Mutations in a minibinder against a non-heme iron oxygenase ferredoxin subunit

The target is a non-heme iron oxygenase ferredoxin subunit from Chloroflexota.

Target sequence: MSEFVKVGTIHDVAPGRPLIHDFDYDTVAIFQVGDEYFCIEDLCTHEEYPLSEGQQEDCRVECPLHGSWFNLRSGEALNLPAVKAVRTFEIKVEGEDLYVREPENVW

Starting binder sequence: SKRELVRYLKELAKKKGISERDWRRLKRIFVKYLNLYLKVHGSLNPKAIKKAIEEMLSFILATGNDFRATKKKMEKEIEKLEKLYKKLKR

Here is the predicted structure of the unmutated complex.
């Protein structure tokens, strides 16, 4: 039973400039694509490098360590060496505020 | 508690000058370790776990911030717990 948590505002994120939020057990990054916002776990599944430090191209982001791209909507790894998808999280905008559903600790 | 131990990792990592990038990466691995530790042992041993945190942070500093080597060291501990957990479920 997870609650939405305010993580920032629409002014804290822009295309190519993600917003990072540290929950107690997880770290997420919020990316903007046009008028949409996507929230993913901020660690590449290959070597746990922050995806927020990579380049964004439309609805995908490149891990800068080994060049794997990830789909921001689905979390899917788009090319090797990453194979596993990153986790995605529910995000909503209310007014100018960004909310993310707190990750469940399922590790 | 688990939350207190994760906060201890964060505070000690910052005190030792470990970057935000590296402690966030260590946090993910450490939380996995804690969750499995709880499943195997039924409770946390804060003294032992704080010592493990200190050893992990000393290791990454001694290796020149070699996250890959530190991850491998932690994965060995996680593997030991995974084997124990499988035996408990059987």
């Amino acid at each position: 039973m997870s609650e939405f948590v305010k993580v920032g505002t629409i002014h804290d994120v822009a295309p190519g400039r993600p917003l990072i939020h540290d929950f107690d057990y997880d770290t997420v990054a919020i990316f903007q694509v046009g008028d949409e916002y996507f929230c993913i776990e901020d660690l590449c599944t290959h070597e746990e490098y922050p995806l927020s430090e990579g380049q964004q191209e439309d609805c995908r982001v490149e891990c800068p360590l080994h060049g794997s791209w990830f789909n921001l909507r689905s979390g899917e790894a788009l090319n090797l060496p990453a194979v596993k998808a990153v986790r995605t999280f529910e995000i909503k905008v209310e007014g100018e505020d960004l909310y993310v559903r707190e990750p469940e600790n399922v590790w | 508690s688990k939350r207190e131990l994760v906060r201890y990792l964060k505070e000690l990592a910052k005190k030792k000058g470990i970057s935000e990038r590296d402690w966030r990466r260590l946090k993910r691995i450490f939380v996995k370790y804690l969750n499995l530790y709880l499943k195997v042992h039924g409770s946390l041993n804060p003294k032992a776990i704080k010592k493990a945190i200190e050893e992990m942070l000393s290791f990454i500093l001694a290796t020149g911030n070699d996250f890959r080597a530190t991850k491998k060291k932690m994965e060995k501990e996680i593997e030991k717990l995974e084997k124990l957990y499988k035996k408990l479920k059987r």

All structures and changes in binding are computed predictions, and none has been checked by experiment.

1. The starting binder, the first template, takes K27->R and R28->H in helix 2 and R68->S in helix 4, and predicted binding is about the same. R27 still hydrogen-bonds to target F23 and T27. H28 stays against target L43 but loses the salt bridge to E41, and S68 loses the one to target E47. These bridges seem dispensable, but the mutations are not kept.

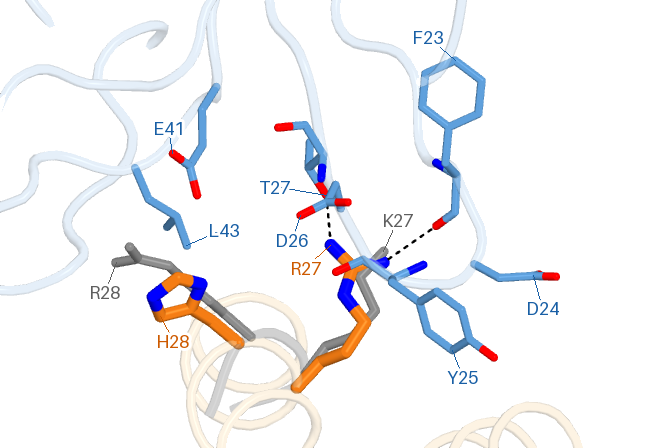
K27->R and R28->H near target F23, T27, E41 and L43, with old side chains gray, new ones orange and target residues blue. The close-ups each come from a single predicted structure, whose polar contacts are dashed; the text follows the consensus of the predictions, so the two can differ.

2. Combining W23->A, K27->R and R28->H in helix 2 leaves predicted binding essentially unchanged. A23 no longer reaches target D22, R27 still hydrogen-bonds to target F23 and T27, and H28 rests against target L43 and E48. The tryptophan appears unnecessary in this combination, and the template stands.

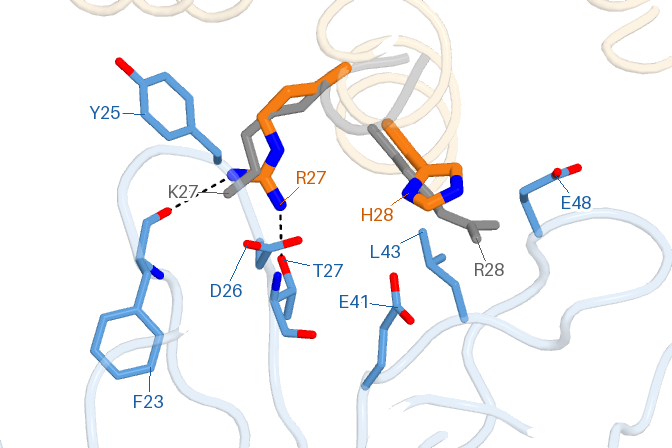
K27->R and R28->H beside target F23, T27, L43 and E48.

3. With R24->M and R28->K in helix 2 and F67->L in helix 4, predicted binding is weaker. In the template, R24 pairs with target D22, R28 pairs with target E41, and F67 lies against target E48. The variant cannot be placed reliably on the target. Losing a positive charge beside an acidic residue may contribute, but no mutation can be singled out.

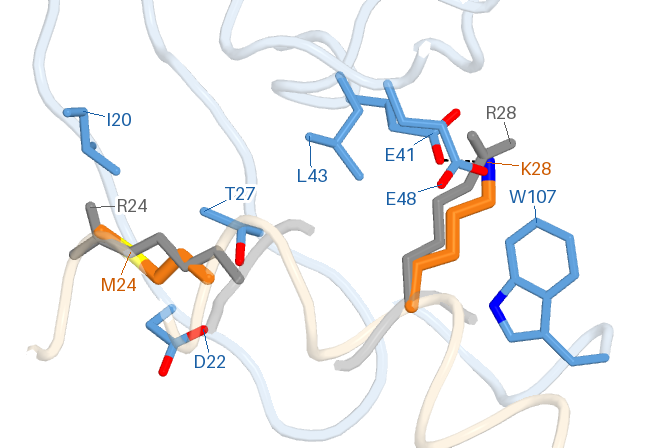
R28->K and R24->M with target D22, T27, E41 and E48.

4. R68->S alone makes no appreciable difference to predicted binding. The salt bridge from helix 4 to target E47 disappears, and serine forms nothing lasting in its place. As in variant 1, this pair seems to add little, perhaps because water competes for both charges. The template retains R68.

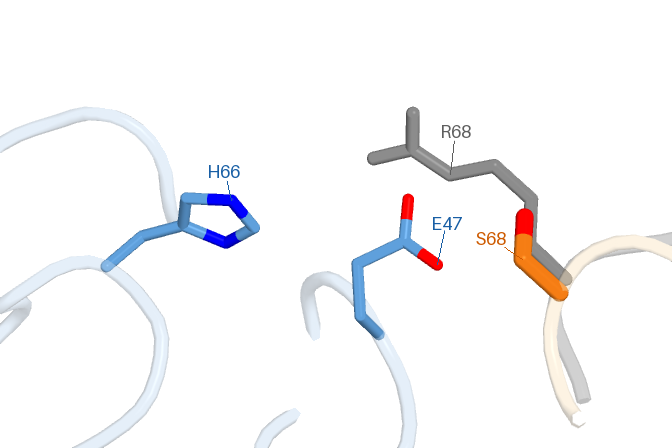
R68->S with target E47 and H66.

5. K2->M, at the start of helix 1, is computed to be strongly favorable. Both side chains lie against target Y25, but uncharged methionine plausibly suits the aromatic ring better. Binder R3 gains contact with target Y25 and a salt bridge to E102, and binder R7 reaches target D24, while binder V6, R21 and W23 lose some packing. Part of the gain may therefore come from helix 1 settling differently. This variant becomes the template.

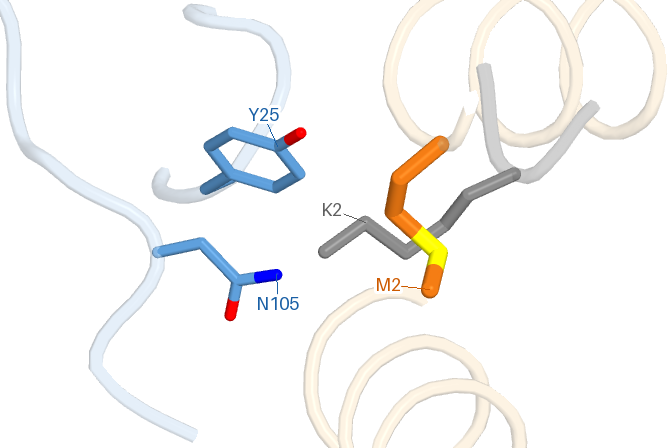
K2->M with target Y25 and N105.

6. N35->H in helix 2 weakens predicted binding. Asparagine hydrogen-bonds to target N105, whereas histidine bonds to the backbone of target W107. Binder K10 also loses its salt bridge to target D22, and binder E20 comes close to that like charge, although R24 gains a bridge there. The larger ring may nudge the binder into a poorer fit, and N35 stays.

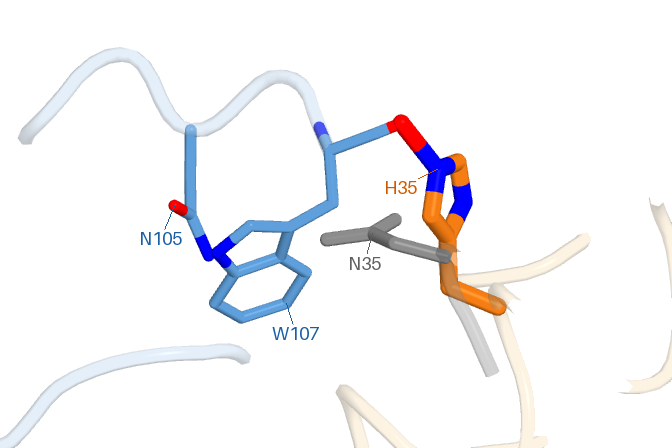
N35->H beside target N105 and W107.

7. After R21->V in helix 2, predicted binding holds level. Valine keeps the packing against target P50 and E53 but gives up the hydrogen bond to target Y49 and the salt bridge to E53. New contacts, including a bridge from binder R24 to target D42, may compensate. The template is unchanged.

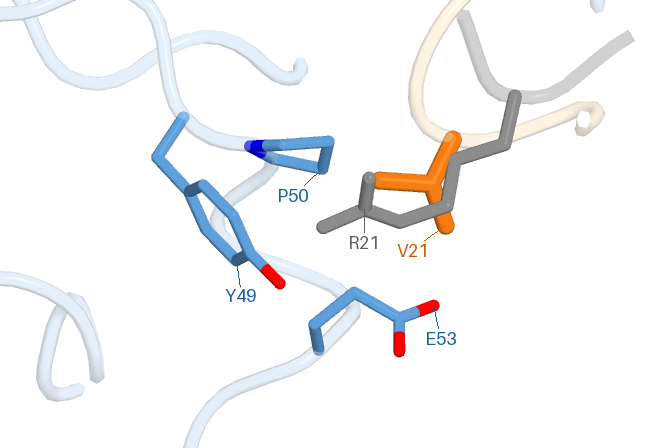
R21->V with target Y49, P50 and E53.

8. V6->S in helix 1, with R24->E and K27->R in helix 2, is computed to be highly unfavorable. No dependable model of the complex emerges. In the template, V6 only grazes the target, while R24 and K27 both contact target D22. Since earlier variants tolerate R27, a glutamate repelled by D22 is the likeliest cause, though it is not tested alone.

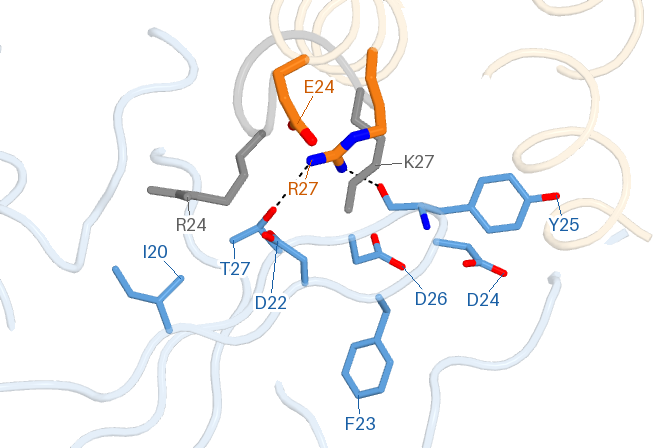
K27->R and R24->E with target I20 and D22 through T27.

9. R3->A in helix 1 has little effect on predicted binding. The salt bridges to target D24 and E102 go, but alanine sits against D24 and its backbone hydrogen-bonds to target Y25. A close backbone approach may offset the lost charge. The mutation is not carried forward.

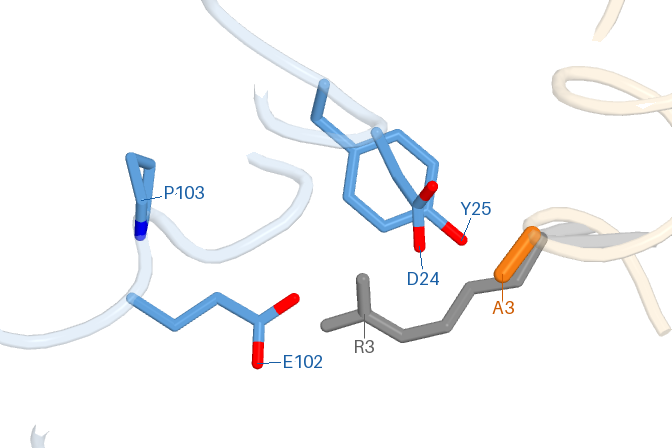
R3->A near target D24, Y25 and E102.

10. Predicted binding is much weaker with K27->E in helix 2. The lysine forms a salt bridge with target D22 and hydrogen-bonds to target T27 and the backbone of F23 and D26. The variant's placement is uncertain, but glutamate cannot donate such bonds and would presumably be repelled by this acidic loop.

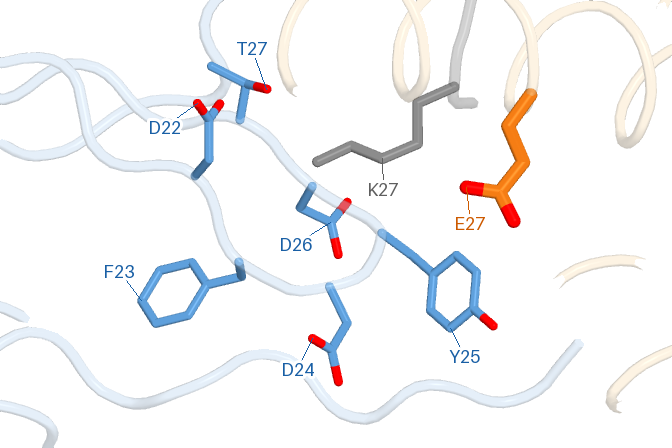
K27->E with target D22 through T27.

11. R24->Y in helix 2 sharply weakens predicted binding. Arginine lies across target I20, D22 and T27, and the tyrosine variant has no reliable bound arrangement. A flexible, positive side chain probably suits this spot better than a rigid, neutral ring, which also fits variants 3 and 8.

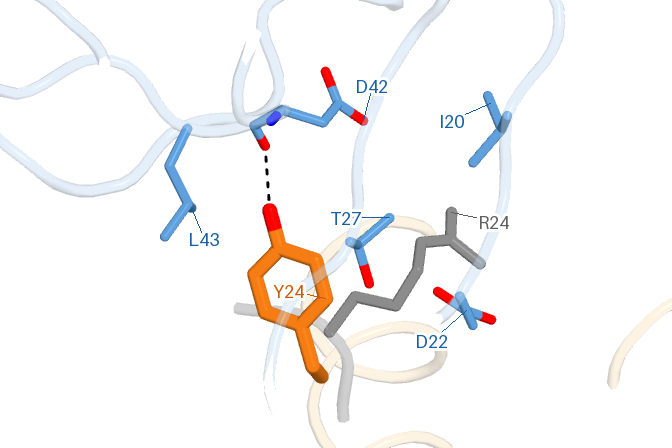
R24->Y near target I20, D22 and T27.

12. R21->E in helix 2 is computed to be unfavorable. The contacts with target Y49 and P50 vanish, and the salt bridge to target E53 gives way to neighboring like charges. Since valine is tolerated here, repulsion and lost packing are likelier causes than the missing bridge.

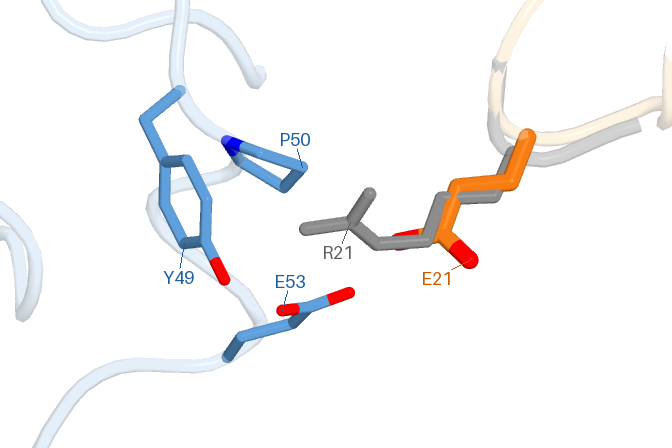
R21->E beside target Y49, P50 and E53.

13. With R25->Y in helix 2, predicted binding is far weaker. Arginine hydrogen-bonds to the backbone of target E47 and E48 and lies along Y49 and P50, while the new tyrosine only brushes target E48. The ring apparently cannot match the reach and hydrogen-bond donors that arginine offers this loop.

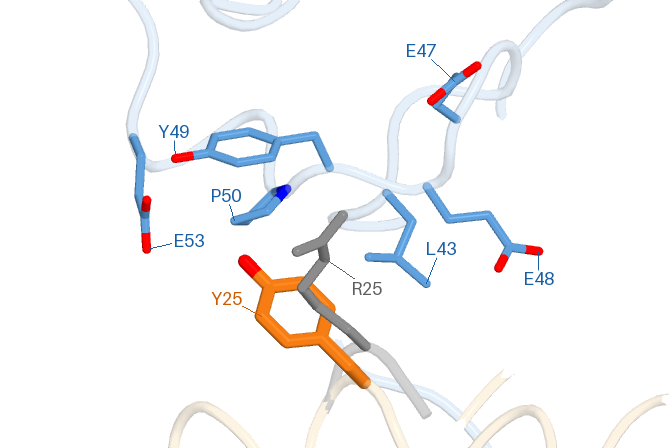
R25->Y with target E47, E48, Y49 and P50.

14. R3->Y in helix 1 is computed to be very unfavorable. Tyrosine touches target D24 but forms no salt bridge to it or to E102. Binder R7 also leaves target D24, binder K10 loses its bridge to target D22, and binder E20 nears that same acid. Because alanine is tolerated, the ring's bulk seems more to blame than the lost charge.

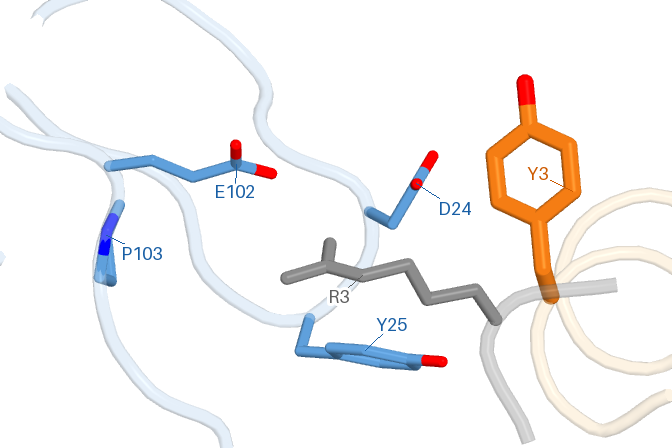
R3->Y near target D24, Y25 and E102.

15. R24->Q and R25->E in helix 2, together with K71->Y in helix 4, give much weaker predicted binding. In the template, R24 lies against target D22, R25 bonds to the backbone of target E47 and E48, and K71 pairs with target E48. The new contacts cannot be modelled with confidence. Shifting so much charge toward negative probably clashes with this acidic surface, though each mutation's share is unknown.

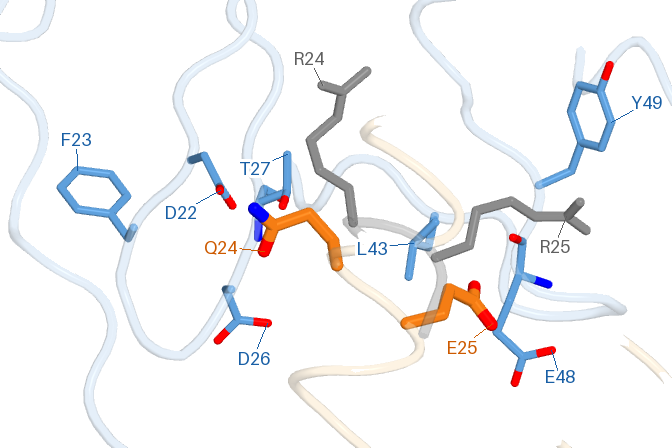
R25->E and R24->Q, with the variant laid onto the template's pose, near target D22, T27, E48 and Y49.

16. The combination of R3->K in helix 1, R28->H in helix 2 and L61->I in helix 3 strengthens predicted binding. K3 keeps the salt bridge to target E102, rests against D24 without bridging it, and adds a backbone hydrogen bond to target Y25. H28 gives up bridges to target D26 and E41 but avoids the like charge of target R87, and lies against target E48 and W107. Position 61 has no lasting target contact before or after. A closer fit of helix 1 and reduced repulsion may both help, but neither is isolated, and the earlier variants with H28 show no gain. All three mutations enter the template.

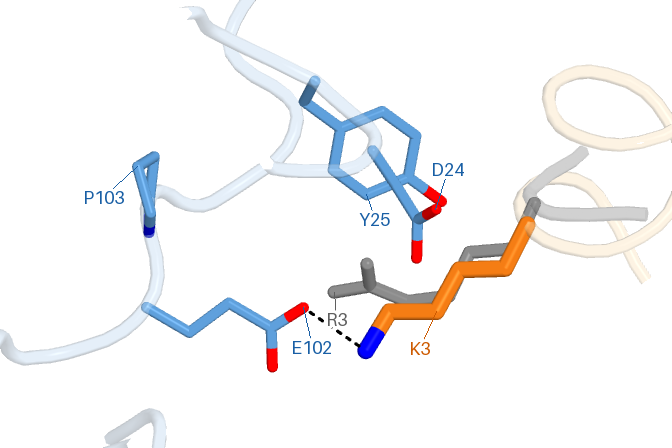
R3->K with target D24, Y25 and E102.

17. W23->R in helix 2 makes predicted binding far weaker. Tryptophan only skims target D22 and arginine makes no lasting contact, so local contacts do not explain the result. Binder K3, however, loses contacts with target D24, Y25 and E102. Since alanine is tolerated in variant 2, on an earlier template, the arginine may itself disturb how helix 1 sits. W23 stays.

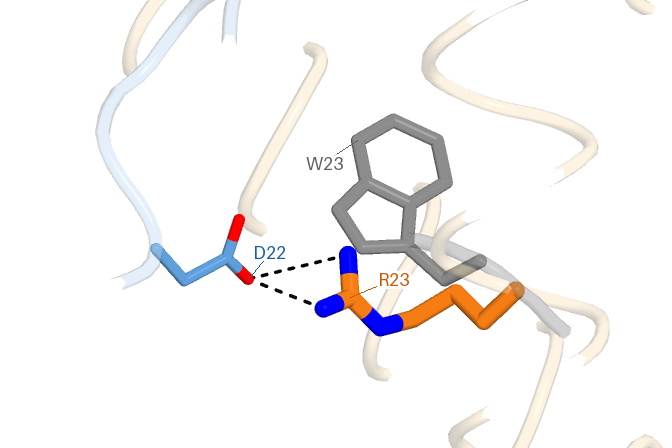
W23->R with target D22.

The best design is variant 16, which carries K2->M, R3->K, R28->H and L61->I. Its predicted binding is much stronger than that of the starting binder, and its interface is modelled with confidence.

Final binder sequence: SMKELVRYLKELAKKKGISERDWRRLKHIFVKYLNLYLKVHGSLNPKAIKKAIEEMLSFIIATGNDFRATKKKMEKEIEKLEKLYKKLKR

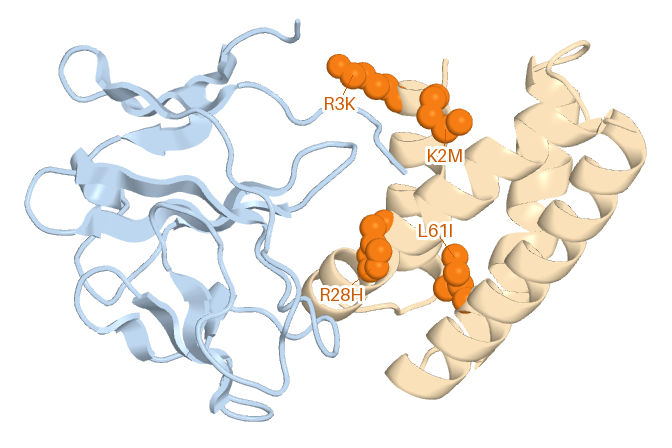
The whole final complex, with the target pale blue, the binder pale orange and the side chains that differ from the start as orange spheres.

The predictions favor a binder that presents positive, hydrogen-bonding side chains to the acidic target stretches D22 to T27 and E47 to E53. Helix 2 carries much of the interface, with R24 across target D22 and T27, R25 on the backbone of target E47 and E48, and lysine or arginine at position 27 bonding to target F23 and T27. Further along, they favor asparagine at binder position 35 for target N105, and accept histidine at position 28 against target W107.

On binder helix 1, the predictions favor methionine at position 2 against target Y25, and a slender or small side chain at position 3. Binder position 21 accepts arginine or valine, and the salt bridge from position 68 is optional. The binder changes computed to be unfavorable on their own, and so the ones to avoid, are glutamate at 21 or 27, tyrosine at 3, 24 or 25, histidine at 35 and arginine at 23. Even on this acidic target, positive charge appears to help only where it meets a suitable partner.